Nanobody design against a BRCT domain-containing protein

The target was a BRCT domain-containing protein from Pseudomonadota: MTKSYLLVFSDKTGTKDEVKLALNKMTKVKTWRTDMPNCFYVISDNSAQELYEEFTSIRGTSGRFLFAETASNRQGLLPSDTWYLLKNKKLKSKET

The starting nanobody, numbered sequentially along its chain, was: QVQLQESGGGLVQAGGSLRLSCAASGSISGITFRGWYRQAPGKQRELLASITSLGIINYADSVKDRFTISRDNAKNTVYLQINSLKPEDTAVYYCNSLKSGGTSDPTTYWGQGTQVTVSS

All structures were computer models, and the effects on binding were predicted from them rather than measured.

Trial 1. The replacements T32V in CDR1 and I56F in CDR2 were together predicted to be beneficial. V32 packed against target Y52, to which threonine had hydrogen-bonded. F56 kept the isoleucine's contacts with target E53 and E54 and also reached K28 and E50. A broad ring can rest on the aliphatic stems of such charged residues, which may explain the gain, although neither replacement was tested alone. Both were carried forward.

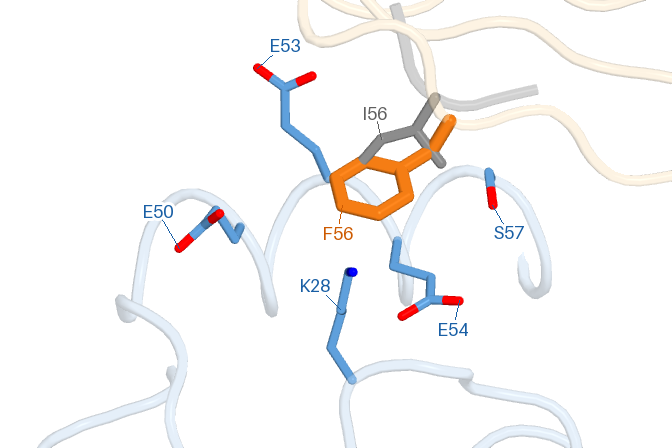
I56F beside target K28, E50, E53 and E54, with the old side chain gray, the new one orange and target residues blue. Throughout, dashed lines are the polar contacts of just the one model drawn; only those that persist from model to model count as bonds in the text.

Trial 2. With S50D, T52Y and Y59R in CDR2 and S100P in CDR3, the modelled interaction became much weaker, and no reliable binding arrangement emerged. Binder S50 had hydrogen-bonded to the backbone of target S57, and binder T52 to E53. Charge or bulk so close to the target helix may have been disruptive, but the individual effects could not be separated.

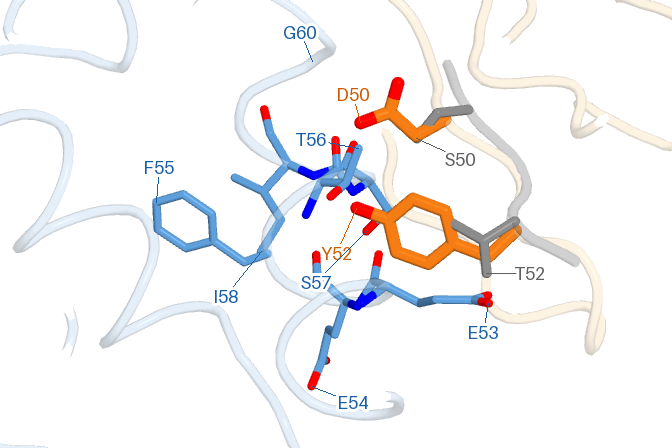
T52Y and S50D, overlaid on the earlier pose, near target E53 and S57.

Trial 3. The CDR2 pair S50R and L54K was predicted to be strongly deleterious. L54 had packed against target Q49, E50 and E53. Lysine there and arginine in place of S50 might seem suited to an acidic helix, yet the variant could not be placed on it with confidence.

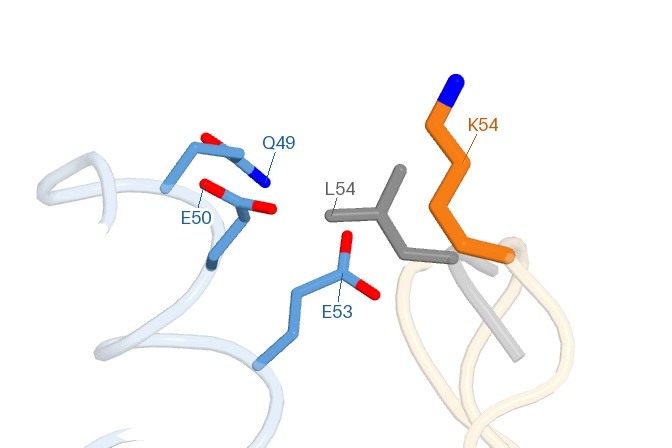
L54K, overlaid on the earlier pose, with target Q49, E50 and E53.

Trial 4. Combining V32T and F56I with T107V and T108L in CDR3 greatly weakened the modelled interaction. The first two restored starting residues, removing the ring that had reached target K28 and E50. T108 had hydrogen-bonded to target T61, whereas T107 had made no lasting contact. The resulting model was too uncertain to reveal a cause.

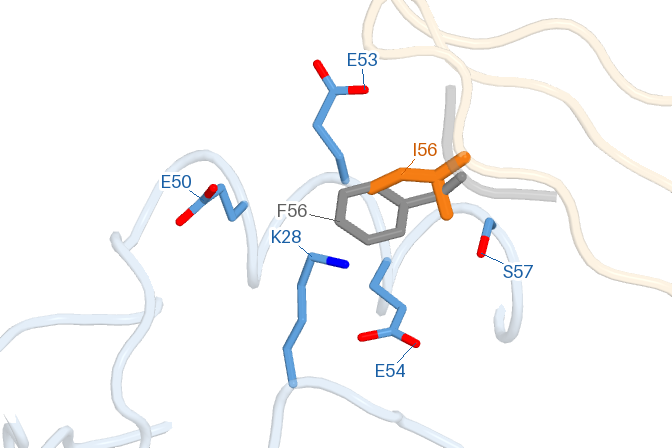
F56I beside target K28, E50, E53 and E54.

Trial 5. S50E and Y59F were predicted to be highly deleterious, leaving the binder's position uncertain. Y59 had bonded to target K25 through its backbone, which phenylalanine retains. The likelier cause was therefore the glutamate, a long, charged side chain unable to donate serine's hydrogen bond to the backbone of target S57.

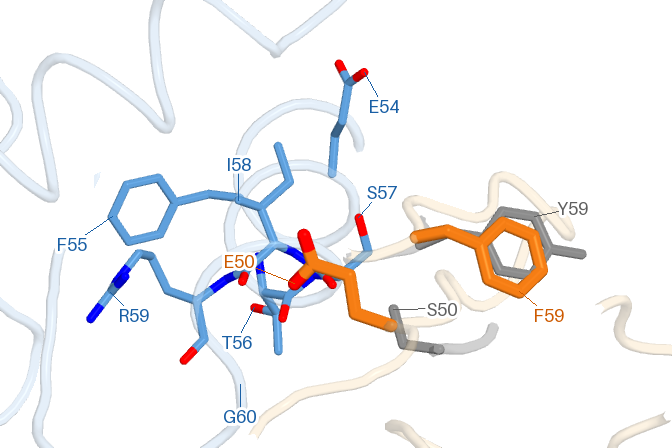
S50E and Y59F, overlaid on the earlier pose, along target E54 to G60.

Trial 6. The single replacement T108S made the modelled interaction weaker. Threonine had hydrogen-bonded to T61, in the loop following the target helix, but serine only grazed that residue. Both carry a hydroxyl, so the missing methyl group may have helped hold the side chain against the target.

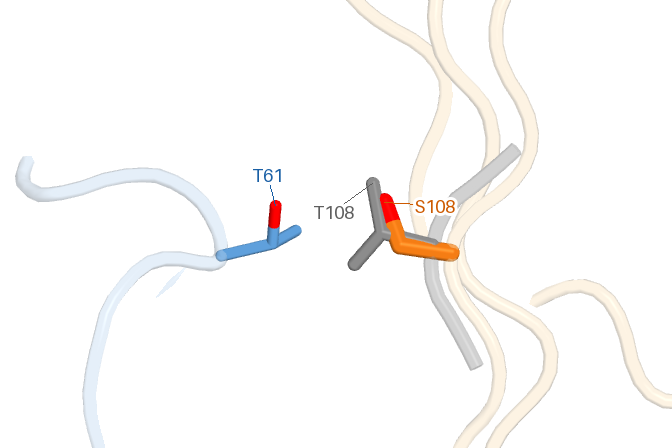
T108S next to target T61.

Trial 7. F33Y in CDR1, T52D in CDR2, and N96R and L98N in CDR3 together gave a far weaker modelled interaction, with no dependable pose. F33 had lain across target T56, S57, G60 and T61, L98 had packed against T61, and N96 had only brushed it. Added polarity may have spoiled this packing, while aspartate risked repelling target E53, the former partner of binder T52.

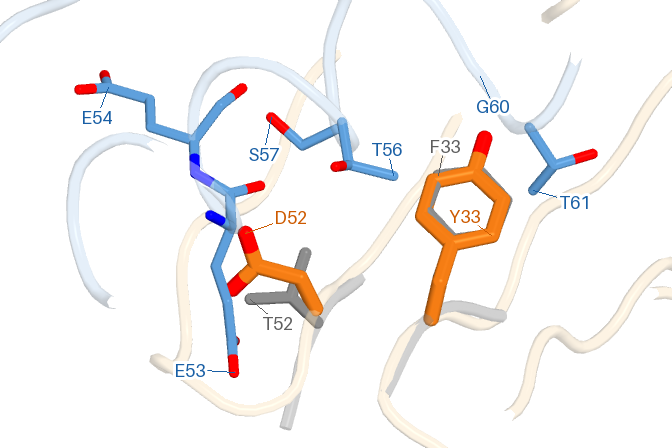
F33Y and T52D, overlaid on the earlier pose, near target E53, T56, S57, G60 and T61.

Trial 8. S100N alone was predicted to be beneficial. In the best design so far, this CDR3 serine had made only marginal contact with target Y52, whereas asparagine formed a hydrogen bond to it. The longer reach of the amide probably bridged the gap, and N100 was kept.

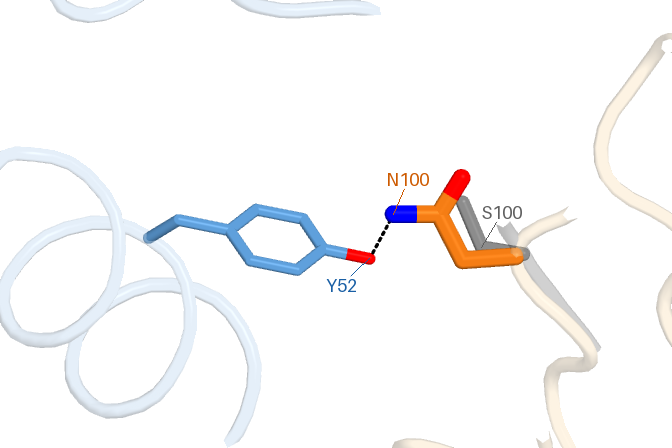
S100N next to target Y52.

Trial 9. When I28T and V32T in CDR1 were combined with G101S and T108L in CDR3, the modelled interaction grew stronger. T32 both packed against target Y52 and hydrogen-bonded to it, as suits a residue with valine's shape and a hydroxyl. L108 packed against target T61, which T108 had by then been only skimming, and N100 gained packing against Y52. Binder positions 28 and 101 had no persistent target contact before or after. No single replacement could be credited, and all four entered the best design so far. V32T and T108L had also appeared in trial 4, so a losing combination need not rule out its parts.

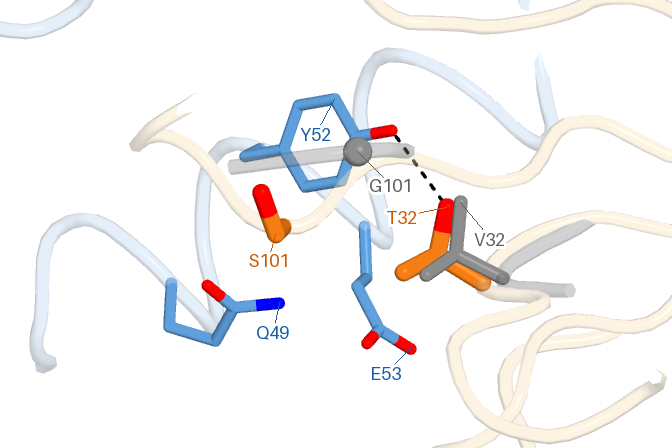
V32T and G101S with target Q49, Y52 and E53.

Trial 10. The set T32H, S50G, L54T and F56R was predicted to be severely deleterious, and its docking was unreliable. It altered the contact with target Y52, removed the hydroxyl bonded to S57, and made both hydrophobic residues over the acidic helix polar. Any of these changes could have contributed.

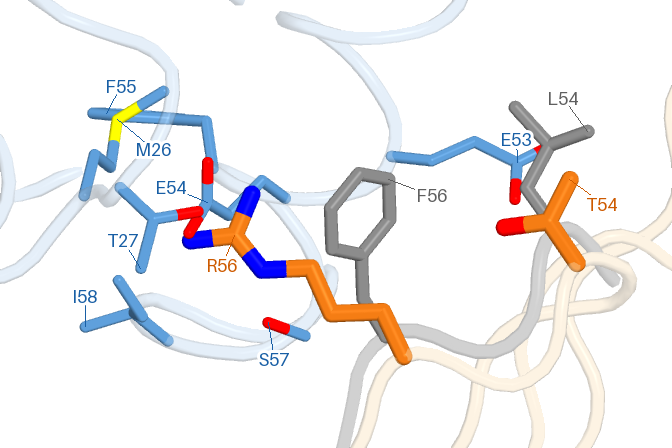
F56R and L54T, overlaid on the earlier pose, near target E53, E54 and S57.

Trial 11. After L54N and L98Y, the modelled interaction was much weaker. The leucines had packed at opposite ends of the target helix, L54 against Q49, E50 and E53, and L98 against T61 just beyond it. Asparagine offers less nonpolar surface and tyrosine needs more room, but without a trustworthy pose these remained conjectures.

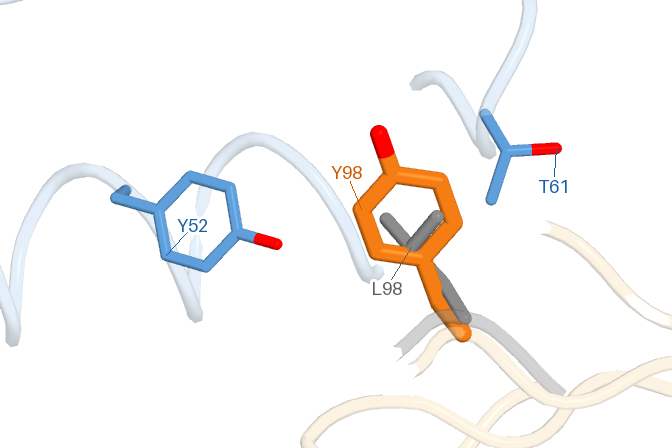
L98Y, overlaid on the earlier pose, with target Y52 and T61.

Trial 12. T32N, F56I, N100I and L108D were jointly predicted to be strongly deleterious. Isoleucine could not reproduce the hydrogen bond from N100 to target Y52, the ring at binder position 56 was gone, and a charge replaced the leucine against T61. The model settled on no convincing arrangement, leaving their shares unknown.

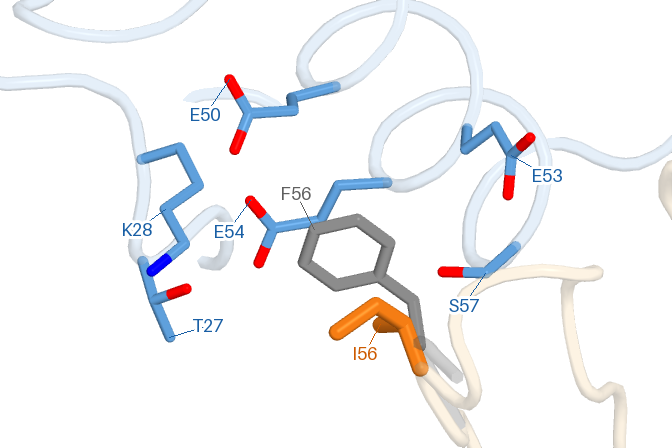
F56I, overlaid on the earlier pose, beside target K28, E50, E53 and E54.

Trial 13. On its own, S50R sharply weakened the modelled interaction, and no credible pose remained. Serine had sat against target S57 and bonded to its backbone, a close approach that probably left no room for arginine. This replacement could thus have been enough to explain trial 3, leaving the effect of L54K unknown.

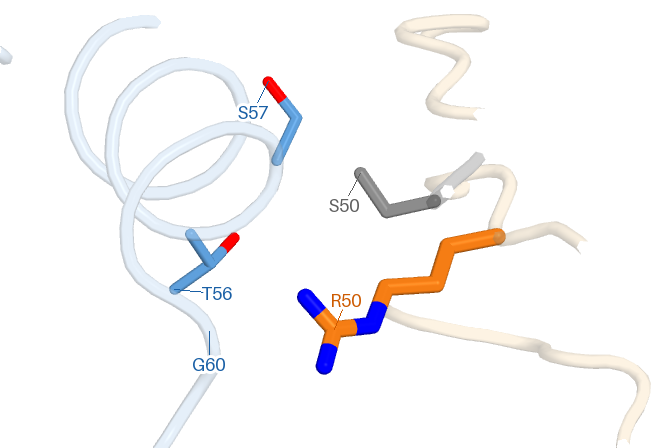
S50R near target T56, S57 and G60.

Trial 14. A large deleterious effect was predicted for F33V, S50F, L54F and L108S. Side chains shrank where F33 and L108 had met the target's T61 loop, and grew where S50 and L54 had met its helix. Both gaps and crowding were plausible, but the complex was too poorly defined to distinguish them.

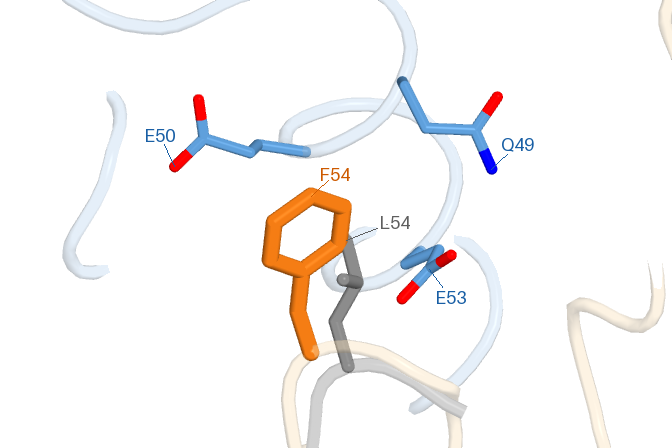
L54F beside target Q49, E50 and E53.

Trial 15. N58L, in CDR2, made the modelled interaction far weaker. Leucine still packed against target S57 and I58, but lost the asparagine's hydrogen bonds to K25 and the S57 backbone. Elsewhere, binder S50 stopped packing against S57, and N100 against Y52. Since the two side chains are similar in size, the polar amide appeared to be what anchored this region.

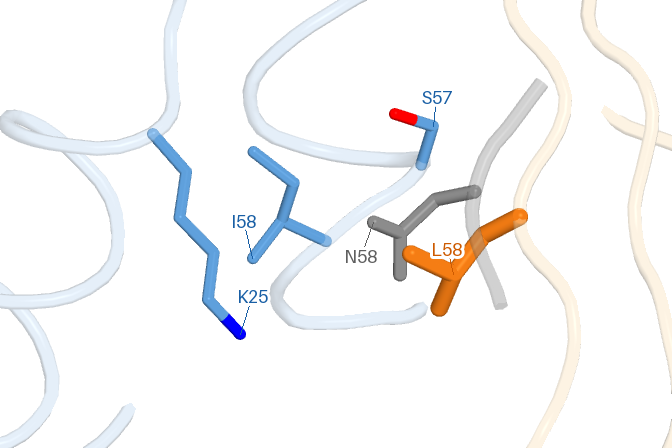
N58L with target K25, S57 and I58.

Trial 16. L98D was predicted to be highly deleterious. Aspartate kept the contact with target T61 and even added a hydrogen bond to Y52. However, binder T32 lost both its bond and its packing with Y52, and F33 lost contact with S57. The new bond apparently came at the expense of its neighbors, and partly burying a charge may have added to the cost.

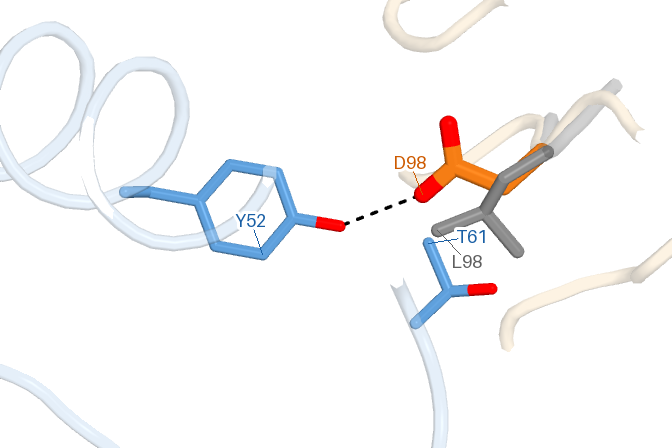
L98D with target Y52 and T61.

Trial 17. With S50N and L108I, the modelled interaction became weaker. N50 preserved serine's bond and packing with target S57, but I108 scarcely reached T61. Binder F33 also lost its contacts with S57 and G60, and N58 its bond to K25. The larger asparagine or the differently branched isoleucine may have shifted the fit.

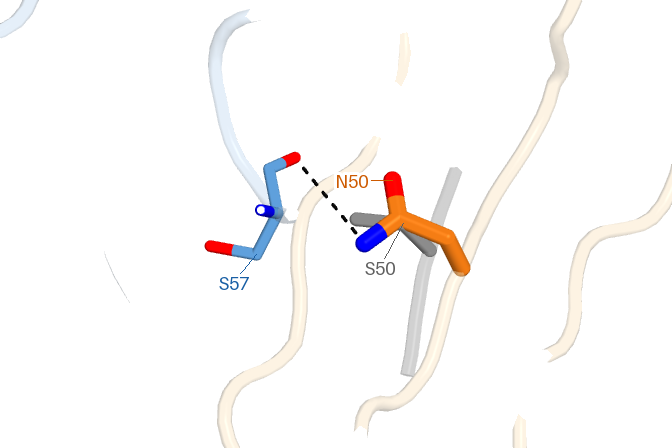
S50N next to target S57.

Trial 18. L54P, F56W, N58H and L98F were predicted to be severely deleterious, and the binder could not be located reliably. Proline lacks the backbone NH with which L54 had probably bonded to target E53. The other replacements added bulk against E54, S57 and T61, and removed the N58 amide, so several causes were possible.

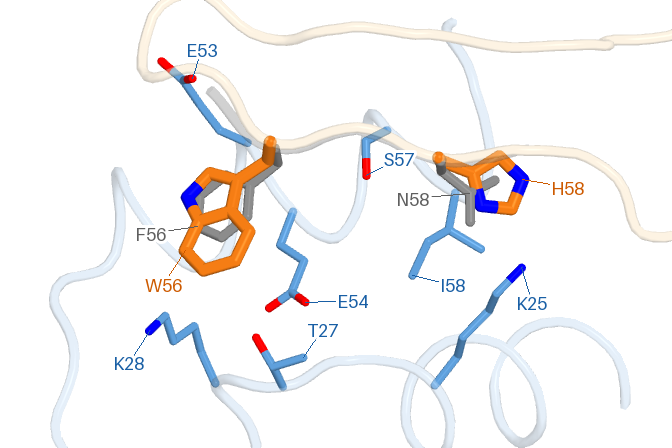
F56W and N58H, overlaid on the earlier pose, near target K25, K28, E54, S57 and I58.

The best design overall came from trial 9. It differed from the start by I28T, I56F, S100N, G101S and T108L, had a confidently modelled interface, and was predicted to bind far more strongly.

Its sequence was: QVQLQESGGGLVQAGGSLRLSCAASGSTSGITFRGWYRQAPGKQRELLASITSLGFINYADSVKDRFTISRDNAKNTVYLQINSLKPEDTAVYYCNSLKNSGTSDPTLYWGQGTQVTVSS

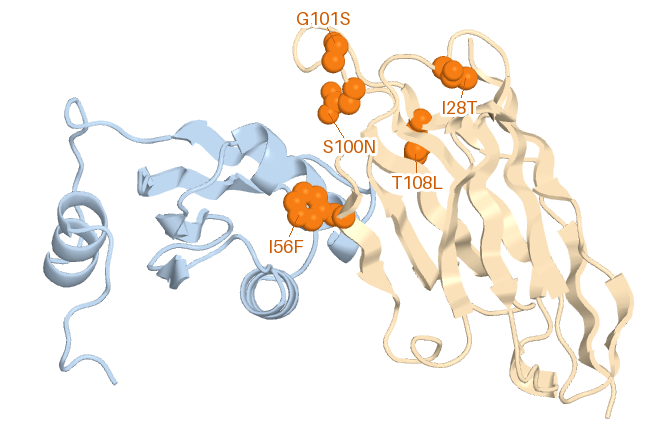
The whole final complex, with the target pale blue, the binder pale orange and the side chains differing from the start as orange spheres.

For this target, the predictions favored a close fit along the helix from Q49 to R59 and the loop after it. On the binder, small hydroxyl-bearing S50, T52 and S53 supplied hydrogen bonds to target S57 and E53, while the amide of N58 linked S57 and K25. Hydrophobic L54 and aromatic F56 covered the helix's glutamates. Target Y52 was best served by compact polar T32 and N100, and the region around T61 by nonpolar F33, L98 and L108. Single replacements gave the clearest support for S50, N58, L98 and N100, while the other preferences rested mainly on contacts and combined changes.

The predictions argued against a bulky, charged residue at binder position 50, where no alternative to serine appeared in an improved design, against losing the amide at 58, and against an acidic residue at 98. Combinations that added positive charge opposite the acidic helix brought no predicted gain, and a new hydrogen bond was a poor trade when neighboring contacts were lost with it.